Target: CRAL-TRIO domain-containing protein from Chaetomiaceae, possibly one domain of a longer chain: MVRLKYGIHTVFISAMIDWPFSRLTAELLSILRDRYPDGLTASIRQPQLIPIPASDSDAKVAYALPKNPSDLAQGWKSINARETDVLGKKGVADMSSVAFAFLGPDADEAQPEFVVEVPVLEEEASLRGDDDQED
Starting binder, a 94-residue minibinder: SKRERYPSVIVAKKGEKTFIADIDFYPGGLATIARPDLSEEEIKEKIEEVKEFLKKTKLSEEIRKNKLKIIEEFKKELIETYGFKDVKYPFENN

Backbone model:
């Protein structure tokens, strides 16, 4: 099972690590088109919805693993997976958090932008700083 | 195509603020939206809405077990990865 992340969304998919990324993408888009037909929310502060690709032929999806699985705020590292690549051979394990991004026709797959909103409150961010490096 | 949807919530606290994960469960998957702080009244209203839905809806044992497994994993993520201290799923084994 994997945890797919974009903006404020998390989608759990019962994927096996022997799946190709093409199968993961097909299942992800099926869920997103059904649940969020008007698009995805990148941030609570941004009201504009990000459209979901209307057809599978237009639907190129980039994936990333967290730089630190224990702290998603540290950002994401692109997997650079091809559609035929196997999840497990690209570092996706059971219960992995995996960011995704839709690639447009003009997007450079080598430089995808992964948007994941970490639920950090302003007061909690200050208190967290106190715990780690506050002096 | 069309998927059955089963609403739910997880309530999590971090310091003095309350956070809610607004959940729509699907067979074989889960879609969720992270929500900003809600008032105590708004949280109670959300919980009551889900309770009413659960009274009207009978899940197969397979779907119910998979839902509860996903909920436990998401609670674990909220605690271990996001640092929430008080994370509750308020609907028992439903």
């Amino acid at each position: 099972m994997v945890r797919l992340k974009y903006g404020i969304h998390t989608v759990f998919i019962s994927a096996m690590i022997d799946w190709p990324f093409s199968r993961l993408t097909a299942e992800l888009l099926s869920i997103l088109r059904d649940r969020y037909p008007d698009g995805l929310t990148a941030s609570i502060r941004q009201p504009q919805l990000i459209p979901i690709p209307a057809s599978d032929s237009d639907a190129k999806v980039a994936y990333a693993l967290p730089k630190n699985p224990s702290d998603l705020a540290q950002g994401w590292k692109s997997i650079n997976a091809r559609e035929t690549d196997v999840l497990g051979k690209k570092g996706v394990a059971d219960m992995s958090s995996v960011a995704f991004a839709f690639l447009g026709p003009d997007a450079d797959e080598a430089q995808p932008e992964f948007v994941v909103e970490v639920p950090v409150l302003e007061e909690e961010a200050s208190l967290r700083g106190d715990d780690d490096q506050e002096d | 195509s069309k998927r059955e949807r089963y609403p739910s919530v997880i309530v999590a606290k971090k310091g003095e603020k309350t956070f809610i994960a607004d959940i729509d469960f699907y067979p074989g998957g889960l879609a969720t939206i992270a929500r900003p702080d809600l008032s105590e009244e708004e949280i109670k209203e959300k919980i009551e809405e889900v309770k009413e839905f659960l009274k009207k809806t009978k899940l197969s044992e397979e779907i119910r077990k998979n839902k509860l497994k996903i909920i436990e994993e998401f609670k674990k993520e909220l605690i271990e990865t996001y640092g929430f201290k008080d994370v509750k799923y308020p609907f028992e084994n439903n």
Both the structures and the direction of every binding change here were computed; none of it has been confirmed by measurement.

**Step 1: A34G + E77V**

The starting design was the first reference, and A34G + E77V changed one residue in strand 3 and one in helix 2. So, the double variant versus the reference: it was predicted to bind much more weakly, and the reference stayed. Glu77 had made salt bridges with the target's Arg3 and Lys5 while lying against Arg3. Val77 kept only the contact with Arg3. Position 34 lightly touched the target's Ile8 and Ile44 before and after. The likely reason is the lost negative charge facing two basic residues, but the modelled pose also shifted, and the binder's Ile70 and Glu73 lost their packing on the target's Phe12 and Met95. The two mutations can't be separated here.

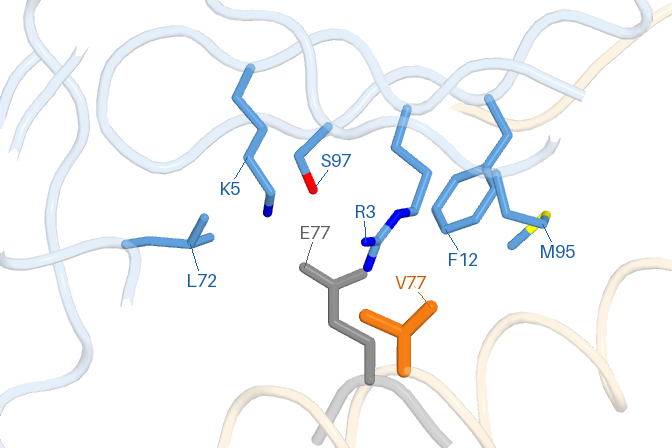
Close-up of E77V, with the old side chain in gray, the new one in orange and the target's residues, including Arg3, Lys5 and Phe12, in blue. Throughout, dashed lines are the polar contacts of just the one model drawn; the description keeps to bonds found in a majority of the models.

**Step 2: K14L + E77M**

K14L sat in strand 1, and E77M returned to the helix 2 position. Relative to the reference, the pair made the predicted interaction with the target weaker, so it was not carried forward. Leu14 actually gained contacts, packing on the target's Pro119, Val120 and Leu121, where Lys14 had only grazed Pro119 and Leu121. The binder's Lys17 also picked up a salt bridge with the target's Glu122. Met77 packed on Arg3 and Thr10 but lost both of Glu77's salt bridges. My inference is that a longer nonpolar side chain could not replace the charge pairing, though K14L was never tried alone.

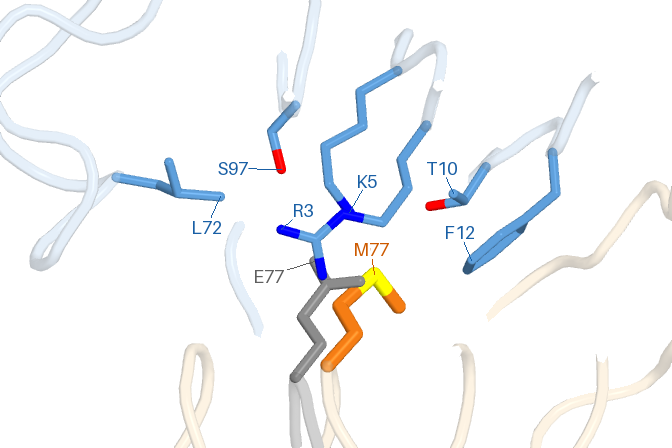
Close-up of E77M near the target's Arg3, Lys5 and Thr10.

**Step 3: I33V + K69M**

This step combined I33V in strand 3 with K69M in helix 2. With both in place, the reference was predicted to be roughly matched as a binder of the target, and it was kept. Val33 still packed on the target's Ile8 and His9 but let go of Tyr36. Lys69 had only brushed Met95, and Met69 had no steady contact at all. Elsewhere, the binder's Asp22 gained a salt bridge with the target's Arg35. Valine is just a slightly smaller nonpolar side chain than isoleucine, which probably explains why so little changed.

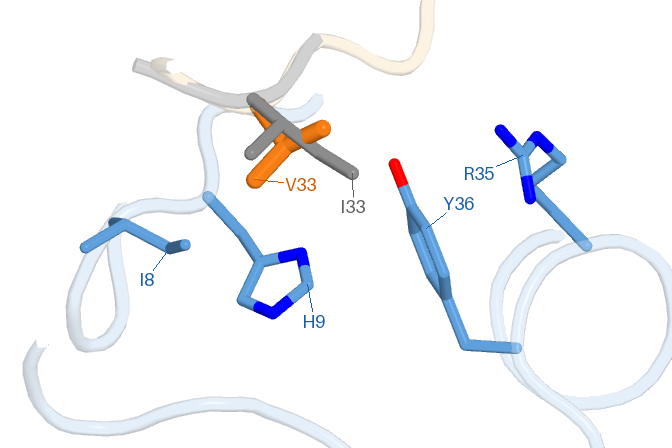
Close-up of I33V beside the target's Ile8, His9, Arg35 and Tyr36.

**Step 4: Y26W + I33V**

I33V came back, this time with Y26W in strand 2. The way I see it, the pair was close to a non-event for predicted binding, and the reference stayed. Tyr26 had packed on the target's Arg35; Trp26 kept that and added Ile31. Val33 again gave up Tyr36 while holding Ile8 and His9. The binder's Arg5 also gained a hydrogen bond to the backbone of the target's Asp34. Both residues at position 26 are large aromatics, so the swap probably preserved most of what mattered there.

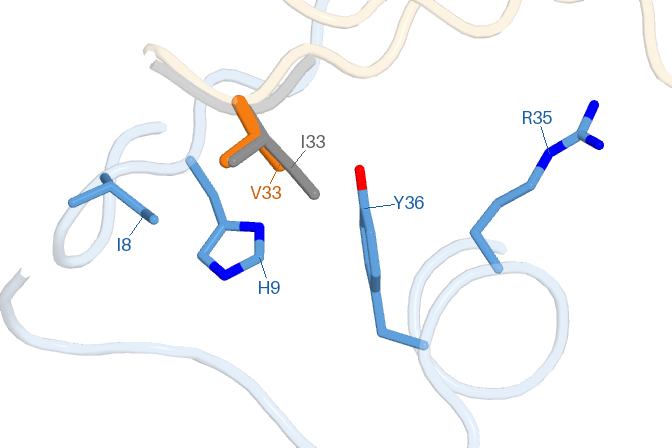
Close-up of I33V with the target's Ile8, His9, Arg35 and Tyr36.

**Step 5: G28T + A34R**

G28T was in a loop and A34R in strand 3. So, this variant versus the reference: it was predicted to bind tighter, and it became the new reference. Gly28 had shared a backbone-to-backbone hydrogen bond with the target's Ser14. Thr28 lost it, leaving only light touches on Phe12, Ile13, Ser14 and Ile31. Ala34 had merely grazed Ile8 and Ile44, whereas Arg34 packed on Ile8. The longer side chain at 34 is a plausible source of the gain, but the mutations arrived together, so neither can claim it.

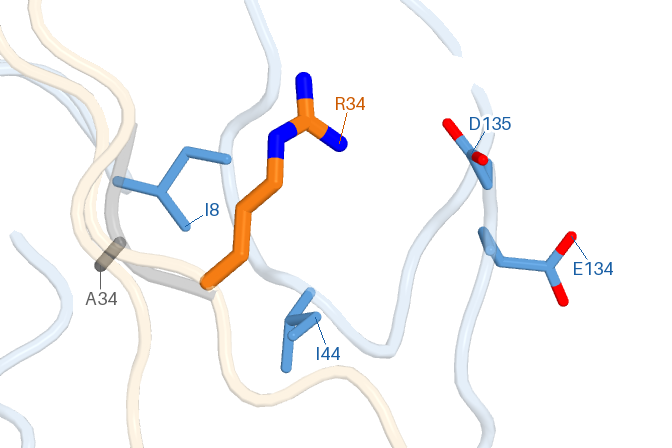
Close-up of A34R, with the target's Ile8, Ile44, Glu134 and Asp135 drawn.

**Step 6: D37Q + I70V**

Here D37Q changed a loop residue and I70V a helix 2 residue. Relative to the reference, the pair made the predicted interaction neither clearly stronger nor clearly weaker, so nothing was carried forward. Asp37 had no steady contact with the target, and Gln37 only brushed Ile44. Val70 packed on the target's Met1 and Phe12, just as Ile70 had. The nonpolar character at 70 was preserved with a small loss of size, which fits the flat result.

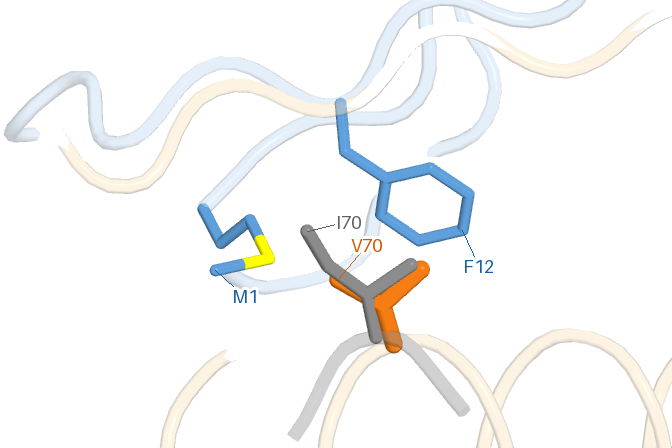
Close-up of I70V against the target's Met1 and Phe12.

**Step 7: I33N**

I33N was made alone, swapping a nonpolar strand 3 residue for a polar one. With it in place, the reference was predicted to be about matched, and it stayed. In this reference, Ile33 only grazed the target's Ile8. Asn33 packed on Ile8, His9 and Tyr36 and formed hydrogen bonds to Arg35 and Tyr36, while the binder's Thr28 began packing on Glu27. That looks like an improvement on paper, and the contacts don't explain why the prediction stayed level.

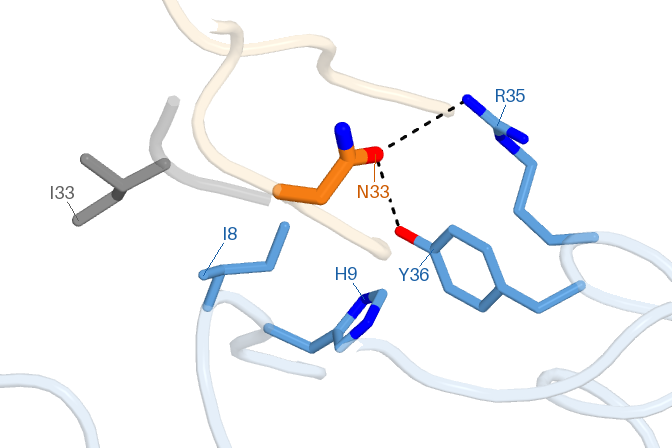
Close-up of I33N, with the old binder laid onto the new pose and the target's Ile8, His9, Arg35 and Tyr36 drawn.

**Step 8: G15F + T32F**

Two phenylalanines went in, G15F in a loop and T32F in strand 3. The way I see it, the pair was a loss for predicted binding, and the reference was retained. Phe15 only brushed the target's Leu121, where Gly15 had touched nothing steadily. Thr32 had packed on Tyr36; Phe32 spread over Val11, Ile31, Leu32, Arg35 and Tyr36. More contact didn't mean a better prediction. A large ring may fit poorly where a small threonine sat, but the contacts themselves don't show the cost.

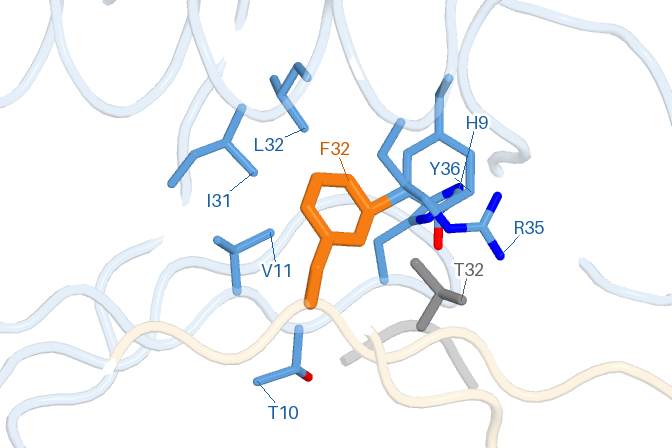
Close-up of T32F, with the old binder laid onto the new pose and target residues including Val11, Ile31, Arg35 and Tyr36 drawn.

**Step 9: L30G + I33N**

I33N returned, now joined by L30G, also in strand 3. So, the double variant versus the reference: it was predicted to bind tighter, and it became the new reference. Leu30 had lightly touched the target's Thr10 and Val11; Gly30 formed a backbone-to-backbone hydrogen bond with Phe12. Asn33 packed on Ile8, His9 and Tyr36, with a hydrogen bond to Tyr36. The binder's Thr32 side chain also hydrogen-bonded to the backbone of Thr10 and packed on Phe12, and Glu73's backbone hydrogen-bonded to Arg3. Since I33N alone had been about level against this same reference, the gain probably came from L30G or needed both.

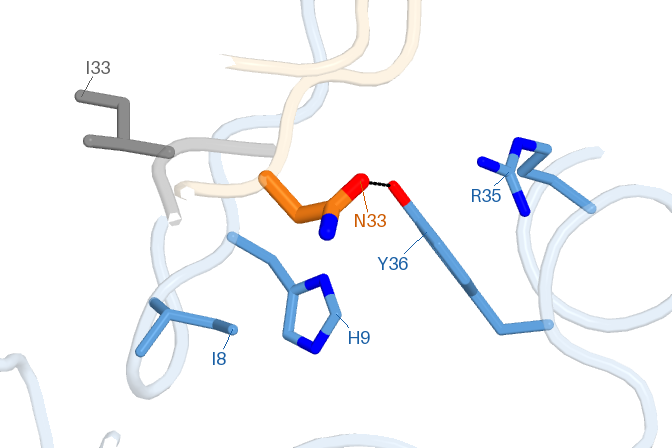
Close-up of I33N, with the old binder laid onto the new pose and the target's Ile8, His9, Arg35 and Tyr36 drawn.

**Step 10: K17I**

K17I was a single change in strand 2. Relative to the reference, it made the predicted interaction with the target stronger, and it was carried forward as the new reference. Lys17 had only grazed the target's Glu122, while Ile17 packed on Leu121. The hydrogen bond from Glu73's backbone to the target's Arg3 disappeared, yet the prediction still improved. Nonpolar contact with a leucine was probably worth more than a loose approach to an acidic residue.

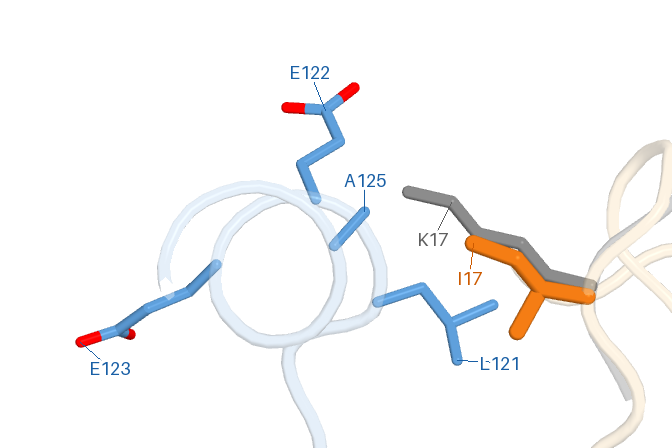
Close-up of K17I near the target's Leu121, Glu122, Glu123 and Ala125.

**Step 11: F74M**

F74M replaced an aromatic residue in helix 2 with a flexible nonpolar one. With it in place, the reference was predicted to be about matched, so it stayed. Phe74 and Met74 both packed on the target's Phe12. Around them, the binder's Lys69 gained packing on Met95 while Arg34 lost its packing on Ile44. Both side chains are sizeable and nonpolar, which probably explains why the swap was tolerated.

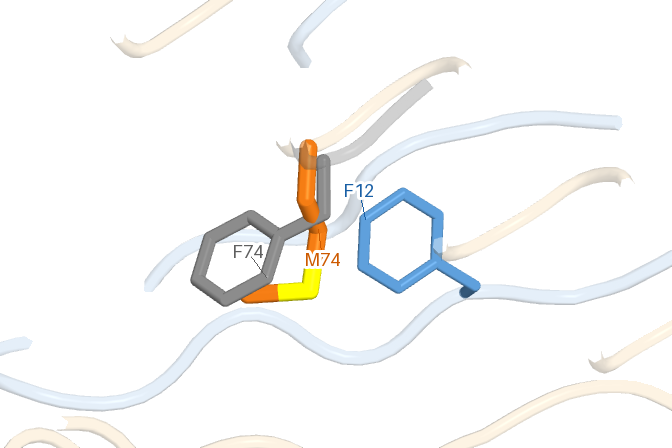
Close-up of F74M against the target's Phe12.

**Step 12: E45K + T81I**

E45K reversed a charge in helix 1, and T81I put a nonpolar residue near the end of helix 2. The way I see it, the pair was roughly a non-event for predicted binding, and the reference didn't change. Position 45 had no steady contact with the target before or after. Thr81 had none either, while Ile81 packed on Leu72. That single new nonpolar contact was apparently too little to shift the prediction.

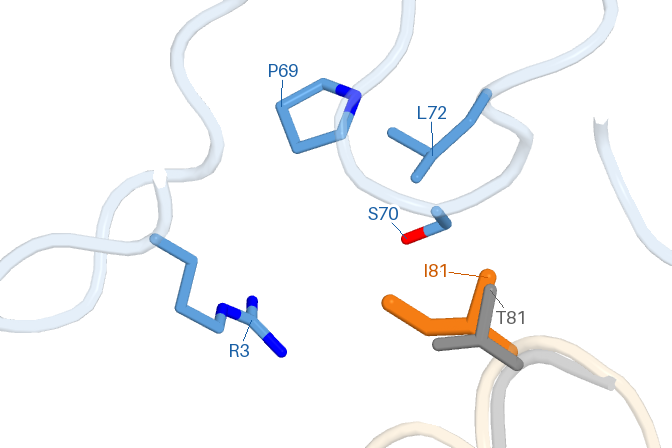
Close-up of T81I, with the target's Arg3, Pro69, Ser70 and Leu72 drawn.

**Step 13: F19Y**

F19Y added one hydroxyl group to a strand 2 side chain. So, the variant versus the reference: it was predicted to bind more weakly, and the reference stayed. Both Phe19 and Tyr19 packed on the target's Pro119. Elsewhere, Ala31 gained a backbone pairing with Phe12, and Thr32 packed on Val11 and Arg35. Against that, Arg3 lost its packing on Ser30, Asp22 its salt bridge with Arg35, and Tyr26 its packing on Asp34. The added polarity may suit this nonpolar spot poorly, though the direct contact looked unchanged.

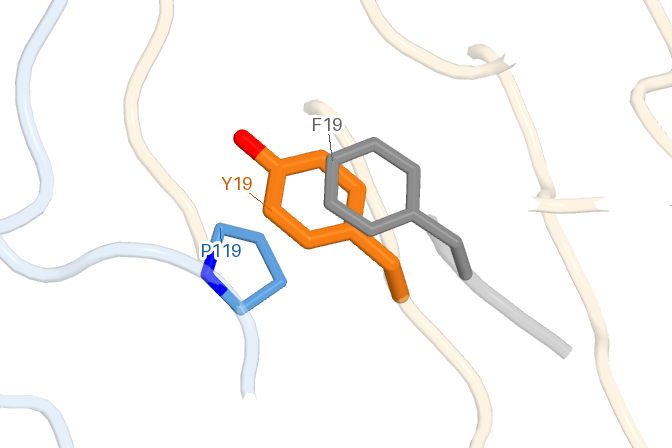
Close-up of F19Y at the target's Pro119.

**Step 14: N33I + I70V**

N33I restored the original strand 3 residue, and I70V reappeared in helix 2. Relative to the reference, the pair made the predicted interaction weaker, so it was dropped. Asn33 had packed on the target's Ile8 and Tyr36, with hydrogen bonds to Arg35 and Tyr36. Ile33 instead packed on Thr10 and Phe12 and made a backbone pairing with Thr10. Val70 kept Ile70's contacts with Met1 and Phe12. Asp22's salt bridge with Arg35 and Tyr26's hydrogen bond to Asp34 also went. Losing asparagine's polar contacts is the likelier cause, but the pair doesn't prove it.

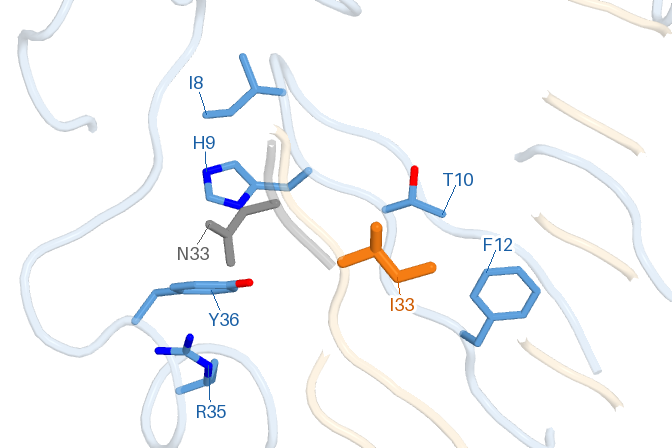
Close-up of N33I, with target residues including Ile8, Thr10, Phe12, Arg35 and Tyr36 drawn.

**Step 15: E16G + T81I**

T81I was tried again, now with E16G in a loop. With both in place, the reference was predicted to remain the better binder, and it was kept. Neither Glu16 nor Gly16 had a steady contact with the target. Ile81 only skimmed Pro69, Ser70 and Leu72, where Thr81 had no steady contact. Nothing in these contacts accounts for the drop. T81I had been about neutral beside E45K, so E16G is a suspect, but only that.

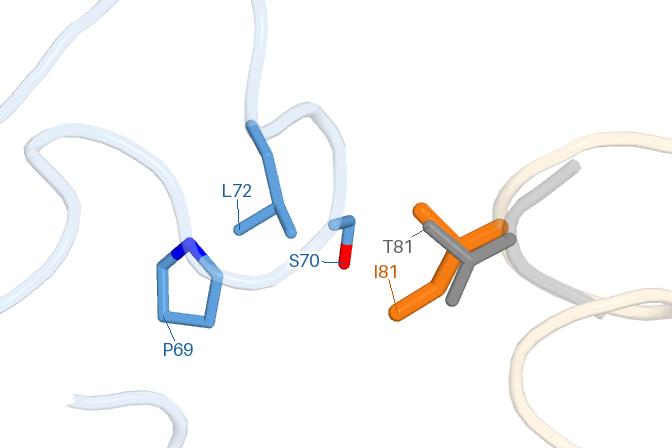
Close-up of T81I near the target's Pro69, Ser70 and Leu72.

**Step 16: R3G**

R3G stripped the whole side chain from a loop residue near the binder's start. The way I see it, this was about a non-event for predicted binding, and the reference stayed. Arg3 had a salt bridge with the target's Glu27, a hydrogen bond to Ser30, packing on Ser30 and Asp34, and a backbone hydrogen bond to Asp34. Gly3 barely reached Asp34. Thr28 also lost its hydrogen bond to Glu27, and Arg34 traded Ile44 for Ile8. The contacts would suggest a loss, so they don't explain this result.

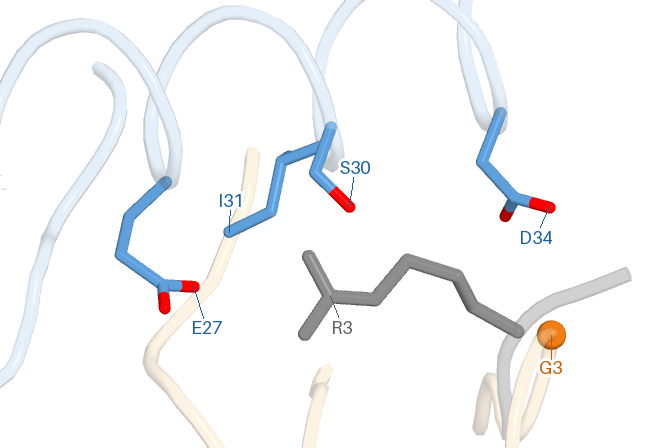
Close-up of R3G, with the target's Glu27, Ser30, Ile31 and Asp34 drawn.

**Step 17: D22N + T32N**

D22N was in strand 2 and T32N in strand 3. So, the double variant versus the reference: it was predicted to bind far more weakly, and the reference held. Asp22 had a salt bridge with the target's Arg35, which Asn22 only grazed. Asn32 kept the backbone pairing with Thr10 and the side-chain hydrogen bond to Thr10's backbone, but lost packing on Phe12 and the backbone hydrogen bond to Tyr36. Removing the negative charge opposite an arginine probably hurt, though T32N may share the blame.

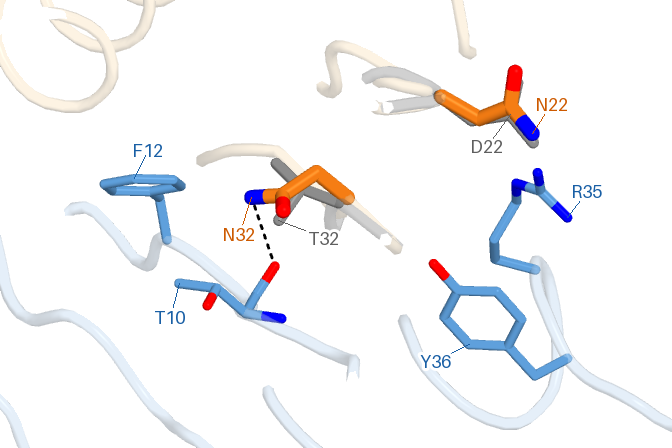
Close-up of T32N and D22N, with the target's Thr10, Phe12, Arg35 and Tyr36 drawn.

**Step 18: R5Y**

R5Y put an aromatic residue in place of a charged one in the N-terminal loop. Relative to the reference, it made the predicted interaction with the target weaker, so it was not kept. Arg5 had a salt bridge with the target's Asp34 and packed on Arg35, despite the like charges there. Tyr5 barely touched Asp34, and the binder's Tyr26 lost its packing on that residue too. Losing the charge pairing with Asp34 probably outweighed any relief from removing the like charge.

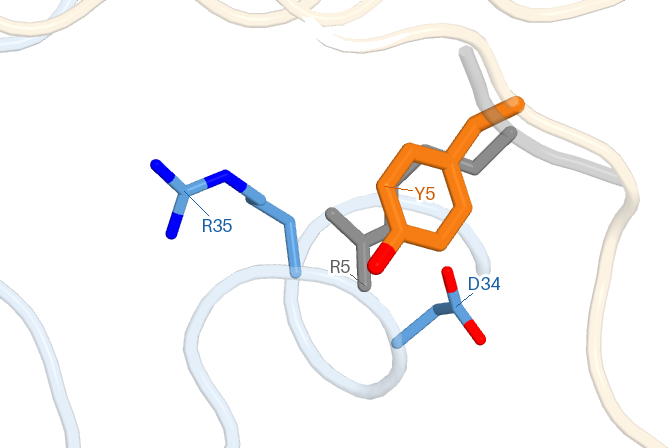
Close-up of R5Y beside the target's Asp34 and Arg35.

**Where it ended up**

The best design overall was the one from step 10, carrying K17I, G28T, L30G, I33N and A34R. It was predicted to bind far better than the starting design.
Final binder: SKRERYPSVIVAKKGEITFIADIDFYPTGGATNRRPDLSEEEIKEKIEEVKEFLKKTKLSEEIRKNKLKIIEEFKKELIETYGFKDVKYPFENN

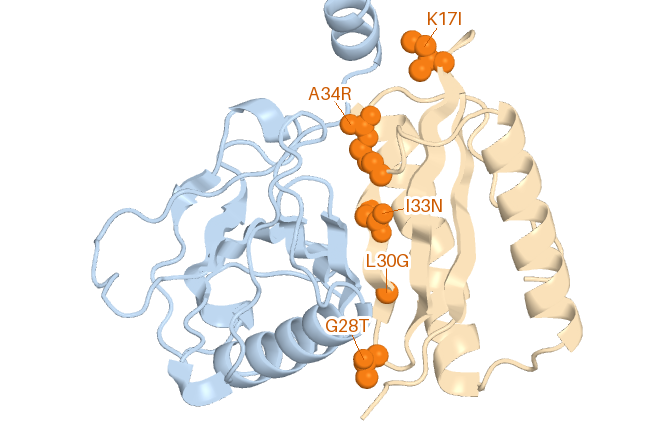
The whole final complex, with the target in pale blue, the binder in pale orange and the side chains that differ from the start shown as orange spheres.

**What this target wants from a binder**

The predictions favor acidic residues opposite the target's basic ones. Keep Glu77 facing Arg3 and Lys5: both nonpolar replacements came out worse, though each had a partner mutation. Asp22 opposite Arg35 looks similar, with the same caveat. Arg5 is the reverse case, a basic residue facing the target's Asp34, and its loss was tested alone. Arg3 looks just as busy, yet removing it changed little, so a long list of contacts is no guarantee.

Around the target's Pro119 and Leu121, nonpolar side chains are favored: isoleucine at 17 and phenylalanine rather than tyrosine at 19. Against Phe12, helix 2 needs nonpolar bulk at 70 and 74, but the exact residue seems flexible.

In strand 3, which pairs with the target's edge around Ile8 to Phe12, threonine is the safest choice at 32, since phenylalanine and asparagine both appeared in weaker variants. Glycine at 30 with asparagine at 33 worked as a pair, and asparagine alone was neutral. Arginine at 34 came in with threonine at 28, so their shares are unknown.

Avoid giving up charge pairs for nonpolar bulk, and don't count on large aromatics in strand 3 just because they touch more of the target.